# Side-chain edits in a nanobody against an AsnC family regulator

The target is an AsnC family transcriptional regulator from Sphingomonadaceae: MAKERLDSFDRRILEILQLNGELGPSELSARIHLSASQCSRRLQRLREEGYIQRTAAILDPEKLNLGISAYVSVRLRSQSTEIVSAFRERVEALPEVVSCDYTTGEIDFMLKVHTHDLASYSEFVNAKLFDGDLIDNMRTFVIMQQLKRTTSLTLDYC

The starting binder is a nanobody, numbered sequentially rather than by an antibody scheme: EVQLLESGGGLVQPGGSLRLSCAASGFNGEFSLLSWVRQAPGKGPEWVSGIFMYNGKTYYADSVKGRFTISRDNSKNTLYLQMNSLRAEDTAVYYCARDVVFYSLGGPDYRGQGTLVTVSS

This is the structural model for those sequences.
């Protein structure tokens, strides 16, 4: 009936892995007071239960010549299923778009986009993203400075 | 209230030069990206150049790179576009704009009234 909840060892494992996802059971065992086999079983359970979705490298956009980052607000021409589906399919096909969120309020979507520079951003928007049949209004918010960027989630609520 | 006022347009021969100015007021230009956008007769708007007011970093469309220079004077809250080696294709109304506005010229909060540049012999 009820699922097993996170205990303090589970939380410590998640805390450590959010900072370094490459650590395996033996490295975790060295950092917490559990055997490697216990850490392995807990890791397997945390993955199976969906607490750990995946492990991926976090890359530096500047080293990849992605010098412009922007948020893009989009209002569609309508909320019809046809227009929403067409927009979602377009965005899914665009590797420059790293997130697309359907929001409440006056706009429909908020995208996050990376390109090489403003010239390449202009070309991307003109050639790939904008479609006057789908999009009523679009605004670009170029990121001037990243003041805080983390992938870590608080464990205070679990 | 935001105000952007372009000036410096006119008639010039091919190969000539012009300097456009944009006086800005009513917003904090230090923390904005300001742009020049142009619209040729019968065509949609084209982004030309931009400058981060925060750090002065500049950007250019390929069509003007090497010929146009964007600059600013923060003490006067003024944006400039030095246009050299002008071509007939550069004939357009030039707008000073907040942010990067590619698909409309926006309302009064986003751009000025424009200044006409005609390149013709």
């Amino acid at each position: 009936m009820a699922k097993e909840r996170l205990d303090s060892f589970d939380r410590r494992i998640l805390e450590i892995l959010q900072l370094n996802g490459e650590l395996g059971p033996s490295e975790l065992s060295a950092r917490i007071h559990l055997s490697a086999s216990q850490c392995s079983r807990r890791l397997q359970r945390l993955r199976e239960e969906g607490y750990i979705q995946r492990t991926a490298a976090i890359l530096d956009p500047e080293k990849l010549n992605l010098g412009i980052s922007a948020y893009v607000s989009v209002r569609l021409r309508s909320q019809s299923t046809e227009i929403v589906s067409a927009f979602r399919e377009r965005v899914e096909a665009l590797p420059e778009v790293v997130s697309c969120d359907y929001t409440t309020g006056e706009i429909d979507f908020m995208l996050k986009v990376h390109t090489h520079d403003l010239a390449s951003y202009s070309e991307f928007v003109n050639a790939k993203l904008f479609d006057g049949d789908l999009i009523d209004n679009m605004r670009t918010f170029v990121i001037m400075q990243q003041l805080k960027r983390t992938t870590s989630l608080t464990l205070d609520y679990c | 209230e935001v105000q952007l006022l372009e000036s410096g347009g006119g008639l010039v021969q091919p190969g000539g030069s012009l300097r456009l100015s944009c006086a800005a007021s009513g917003f904090n230009g230090e923390f904005s990206l300001l742009s020049w956008v142009r619209q040729a007769p019968g065509k949609g708007p084209e982004w030309v150049s931009g400058i981060f007011m925060y750090n002065g970093k500049t950007y250019y469309a390929d069509s003007v790179k090497g010929r146009f220079t964007i600059s600013r004077d923060n003490s006067k809250n003024t944006l400039y576009l030095q246009m050299n080696s002008l071509r007939a294709e550069d004939t357009a109304v030039y707008y000073c704009a907040r942010d990067v506005v590619f698909y409309s010229l926006g309302g009064p909060d986003y751009r000025g009234q424009g200044t006409l540049v005609t390149v013709s012999s």

The site is largely hydrophobic, combining the target's helical L118, A119, Y121, S122 and V125 with strand residues I68, M138, R139, T140 and V142 and loop residues D117, F130 and M144. All structures and changes in binding described here are computed, not measured. Each step edits the baseline, meaning the best design so far.

## L33Y

The binder's L33, in CDR1, rests against the target's L118 and V142. The model suggests that tyrosine here leaves affinity far lower than before. No reliable pose emerges, and the larger, more polar ring may not fit this hydrophobic patch.

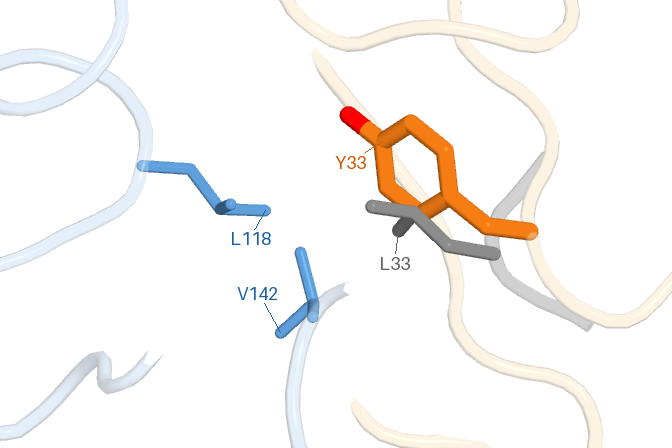
L33Y is shown with target L118 and V142, the old side chain in gray, the new in orange and the target's residues in blue. Throughout, dashed lines are the polar contacts of just the one model drawn; the text goes by what most predictions agree on, which may be fewer bonds.

## Y54W and V101F

Y54 in CDR2 touches target M144, while V101 in CDR3 has no steady partner. The double variant outperforms the baseline in predicted binding, and both edits are carried forward. W54 still meets M144, F101 finds no lasting contact, and binder Y59 leaves target I68. The broader indole may cover methionine better, although this step cannot separate the edits.

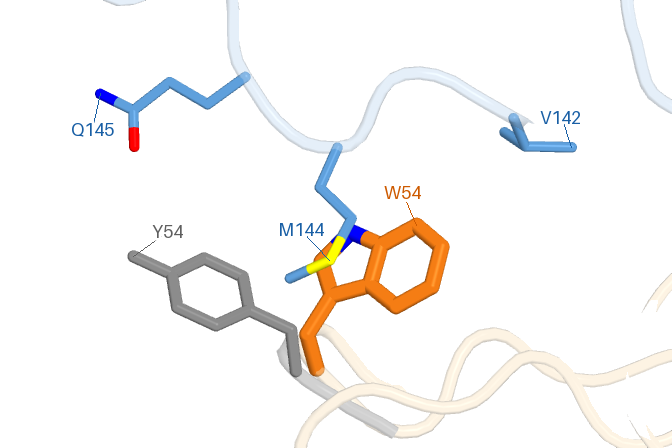
Y54W is shown with target V142, M144 and Q145.

## W54Y and V100I

W54 lies against target M144, and V100 in CDR3 against T140. Together, these edits reduce predicted binding. Y54 keeps M144 and hydrogen-bonds to its backbone, while I100 moves to L118 and Y121. Binder F31 loses target M144 and binder F102 loses Y121, losses that may outweigh the new contacts.

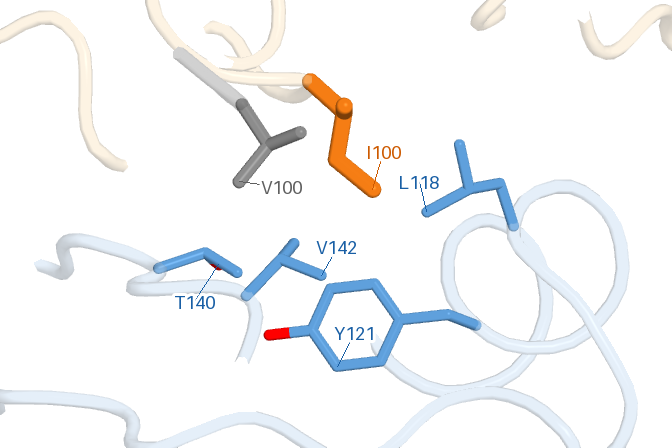
V100I is shown with target L118, Y121, T140 and V142.

## W54F and D99Y

W54 covers target M144, and D99 in CDR3 forms a salt bridge with target R139. With both replaced, the modelled complex weakens greatly and has no dependable pose. The lost charge pair is a plausible cause, but either edit could contribute.

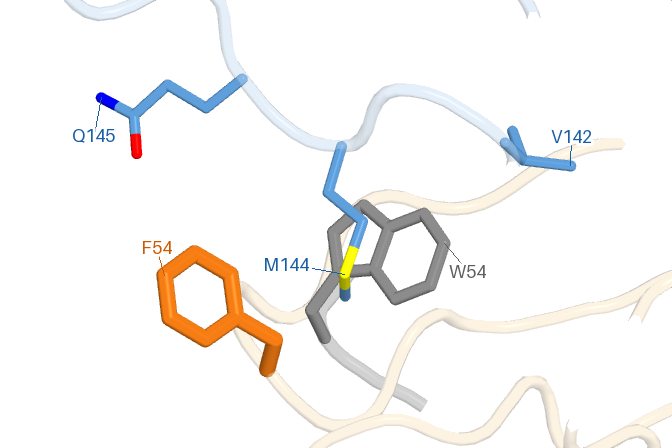
W54F is shown with target V142, M144 and Q145.

## D99I and F102S

D99 pairs with target R139, while F102, also in CDR3, contacts L118, Y121 and S122. The model suggests that these edits leave affinity lower than before. The variant cannot be placed confidently, and removing either the charge or the aromatic surface could be responsible.

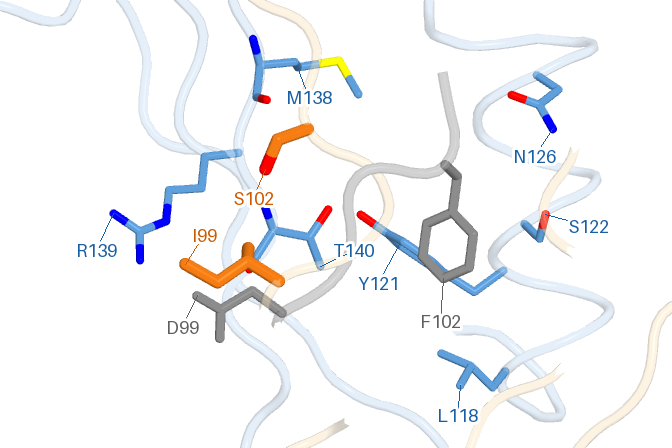
F102S and D99I are laid onto the earlier pose, near target L118, Y121, S122 and R139.

## D99Y

This step changes only D99, the partner of target R139. The variant's predicted binding falls far below the baseline's, with no convincing pose. D99Y is therefore damaging without W54F, probably because a bulky neutral ring cannot replace a carboxylate beside arginine.

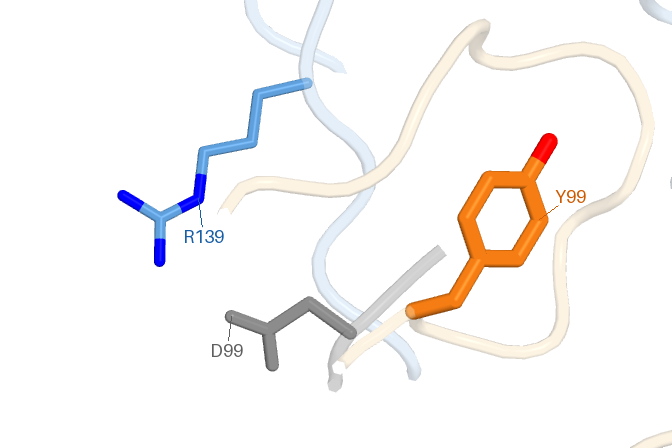
D99Y is laid onto the earlier pose beside target R139.

## W54I

Isoleucine replaces the tryptophan lying on target M144. In this binder, W54I reduces predicted binding. I54 still reaches M144, and contact with target I68 passes from binder F52 to Y59. Hydrophobicity alone seems insufficient, perhaps because a branched chain covers less than a flat ring.

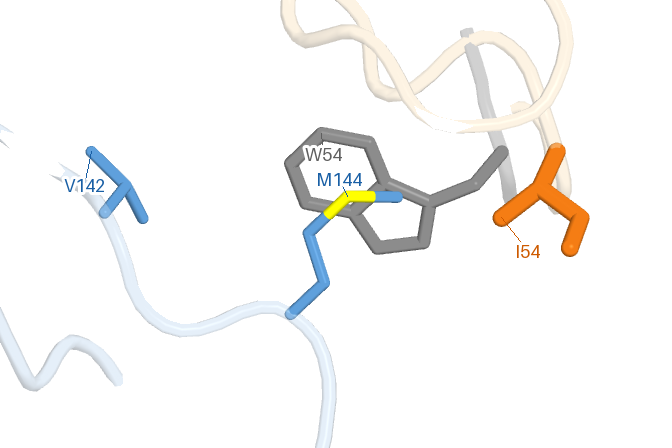
W54I is shown with target V142 and M144.

## F101I

The binder's F101 has no persistent target contact. With isoleucine there, the modelled complex stays about as strong as before, and the baseline is retained. I101 also lacks a steady partner, which may explain the tolerance.

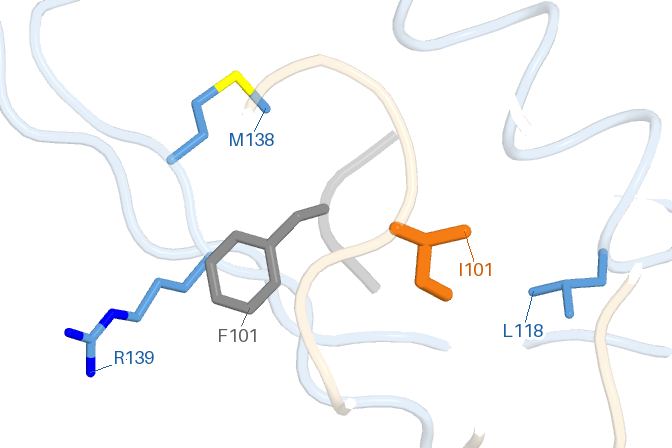
F101I is shown with target L118, M138 and R139.

## D99G

Glycine takes the place of the aspartate paired with target R139. The model suggests that this leaves affinity far lower, and the pose is uncertain. Since glycine adds no bulk, the missing carboxylate is the likeliest common factor at this position, though extra loop flexibility may also matter.

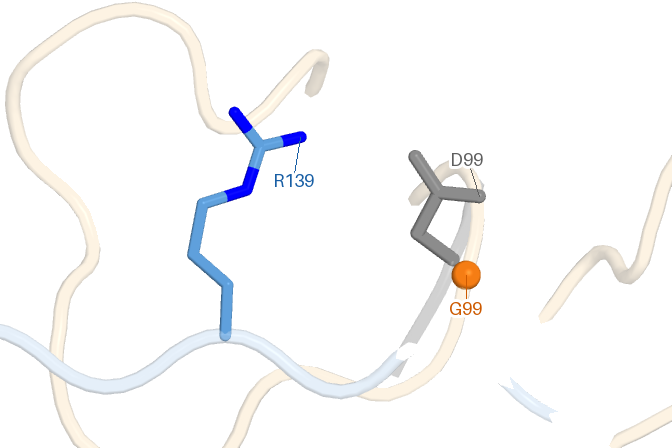
D99G is shown with target R139.

## F52Y

F52 in CDR2 sits against target I68 and V142, and this edit adds a hydroxyl to its ring. The variant greatly underperforms the baseline in computed binding and yields no trustworthy pose. The hydroxyl may crowd the site or be buried without a hydrogen-bond partner.

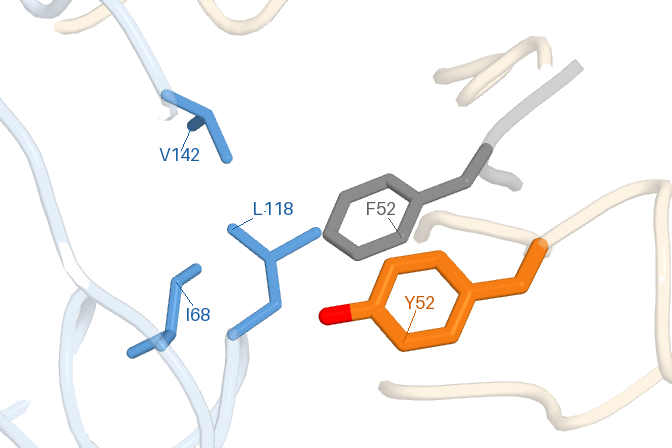
F52Y is shown with target I68, L118 and V142.

## V100N

The binder's V100 leans on target T140. Asparagine here sharply reduces predicted binding and leaves the pose unresolved. A polar amide is probably costly to bury where valine offers a compact nonpolar surface.

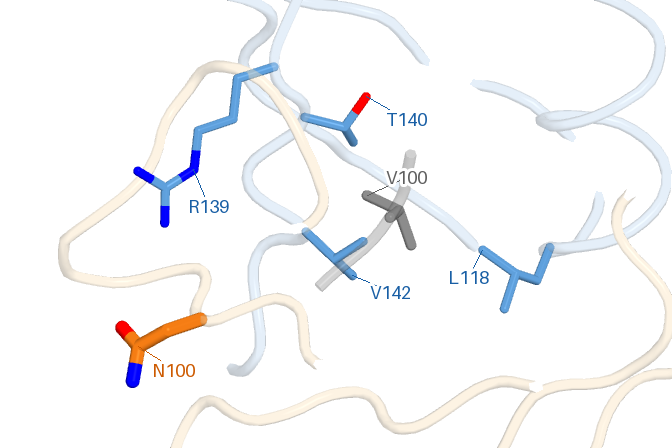
V100N is laid onto the earlier pose, near target L118, R139, T140 and V142.

## F52I and Y59H

Within CDR2, F52 contacts target I68 and V142, and Y59 contacts D117 and L118. Owing to the paired edits, the modelled complex weakens. I52 only grazes I68 and L118, while H59 keeps both partners and hydrogen-bonds to the L118 backbone. Looser packing may be responsible, but neither edit is isolated.

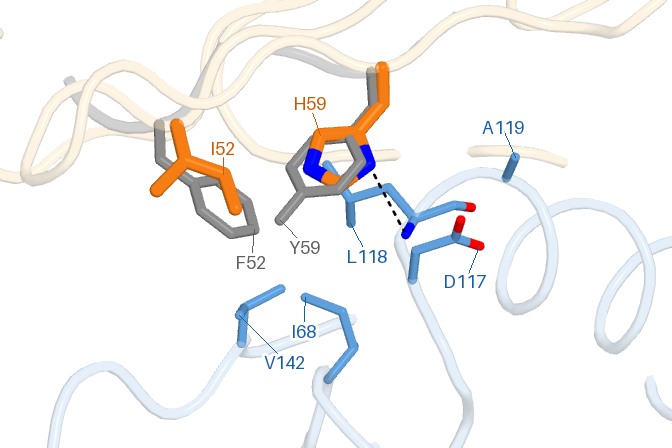
Y59H and F52I are shown with target I68, D117, L118, A119 and V142.

## L33T

In the current baseline, L33 touches target L118. The model suggests that threonine leaves affinity far lower than before, with no well-defined pose. As both a larger and a smaller polar residue fare badly, leucine's shape and hydrophobicity probably suit this position.

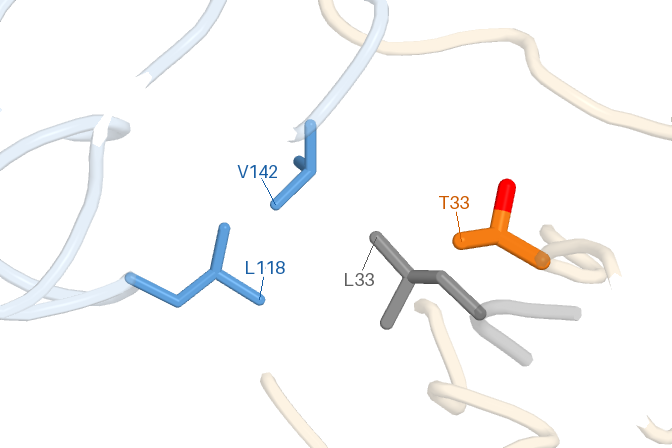
L33T is shown with target L118 and V142.

## F101V

F101, without a steady target partner, returns to the starting valine. The variant's predicted binding parallels the baseline's, so F101 stays. V101 touches target Y121 and S122 without evident benefit. Because this variant differs from the start only by Y54W, the earlier gain appears to come from tryptophan.

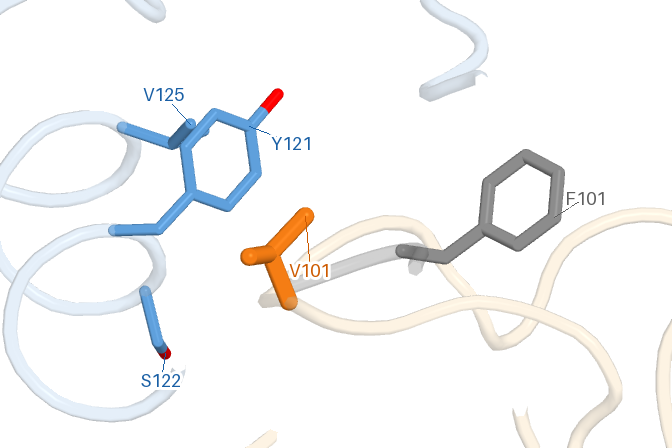
F101V is shown with target Y121, S122 and V125, the old binder laid onto the new pose.

## Y59S

The binder's Y59 lies across target D117 and L118. Serine here reduces expected binding. S59 keeps L118 and hydrogen-bonds to the A119 backbone, but D117 is lost, and binder F52 leaves target V142. The new bond apparently does not compensate for the ring's packing.

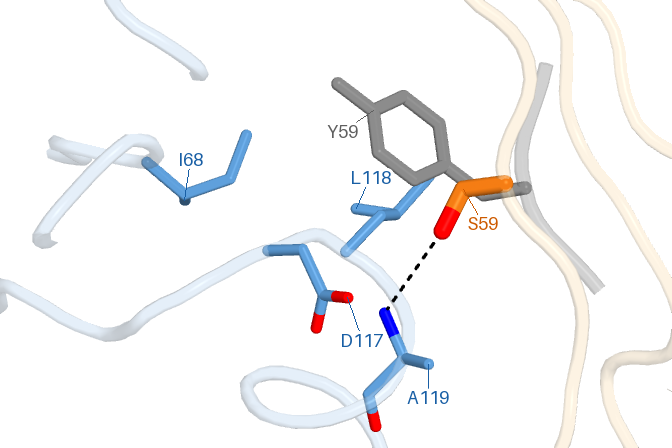
Y59S is shown with target I68, D117, L118 and A119.

## W54V

Valine replaces the indole that covers target M144. Owing to W54V, the complex is predicted to weaken, and its arrangement becomes uncertain. As with isoleucine, a small branched side chain probably offers too little surface.

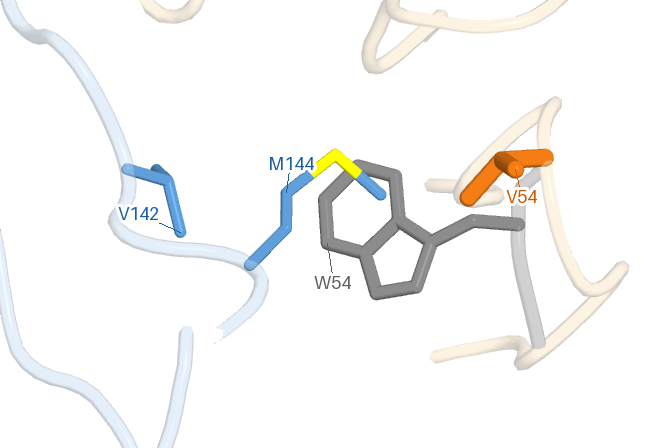
W54V is shown with target V142 and M144.

## F52L

Leucine replaces the ring that contacts target I68 and V142. The model suggests that F52L leaves affinity higher than before, and the edit joins the baseline. L52 only brushes I68 and L118, while binder F102 gains target T140. These contacts do not readily explain the gain, though a smaller nonpolar residue may let neighboring loops settle better.

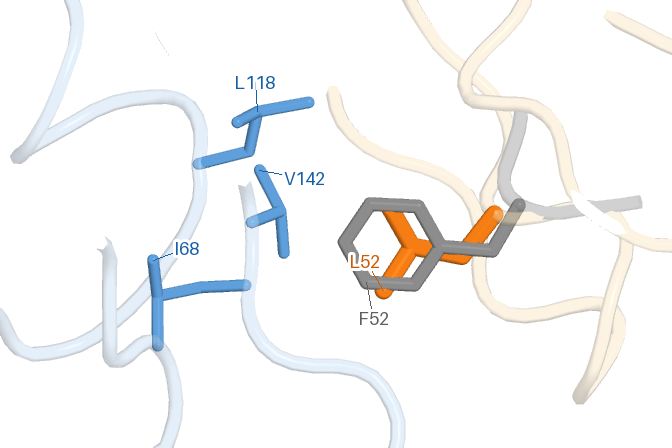
F52L is shown with target I68, L118 and V142.

## Y103L

Y103 in CDR3 touches target F130, N137 and M138 and hydrogen-bonds to the M138 backbone. The Y103L variant outperforms the baseline in predicted binding and is carried forward. The pose shifts, and L103 retains only F130. Binder D99 now packs against target T140, hydrogen-bonding to its side chain and backbone, while binder F102 leaves L118, Y121 and S122. The benefit may come from this repositioning more than from leucine's own contact.

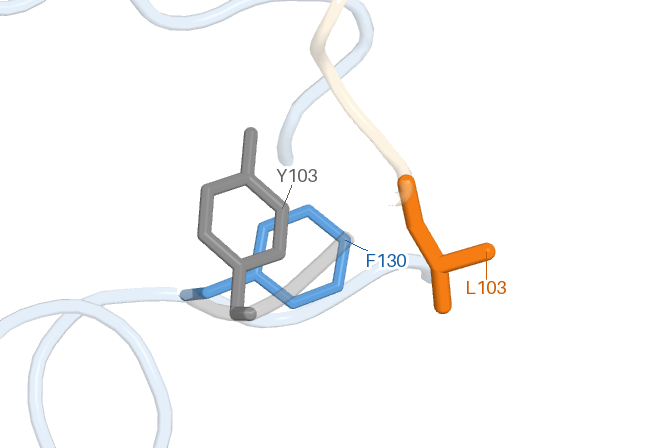
Y103L is shown with target F130, the old binder laid onto the new pose.

## F52L, Y54W, V101F and Y103L together

The best design overall carries these four edits: EVQLLESGGGLVQPGGSLRLSCAASGFNGEFSLLSWVRQAPGKGPEWVSGILMWNGKTYYADSVKGRFTISRDNSKNTLYLQMNSLRAEDTAVYYCARDVFFLSLGGPDYRGQGTLVTVSS

Its predicted binding is far better than that of the start, and its interface is modelled with moderate confidence.

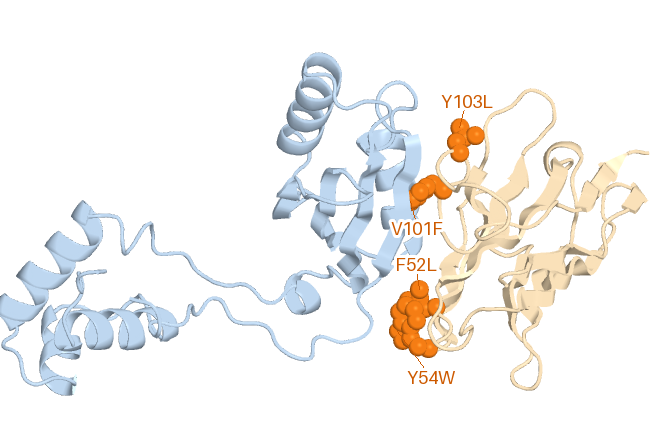
The final complex is shown with the target pale blue, the binder pale orange and side chains differing from the start as orange spheres.

## What the target wants from a binder

The predictions favor hydrophobic cover for target L118, supplied by binder L33, framework W47, Y59 and V100. They also favor a broad tryptophan at position 54 against target V142 and M144, with binder F31 sharing the methionine. Leucine is preferred to the original aromatics at 52 and 103. Position 101 tolerates phenylalanine, isoleucine or valine in the earlier baseline, although F101 contacts target V125, M138 and R139 in the final pose, where alternatives are untested.

At the polar part of the site, the predictions favor aspartate at 99. It first pairs with target R139 and finally hydrogen-bonds to T140, while binder Y110 engages R139. They disfavor removing that aspartate, placing polar side chains at 33, 52 or 100, and shrinking 54 to a branched aliphatic residue or 59 to serine.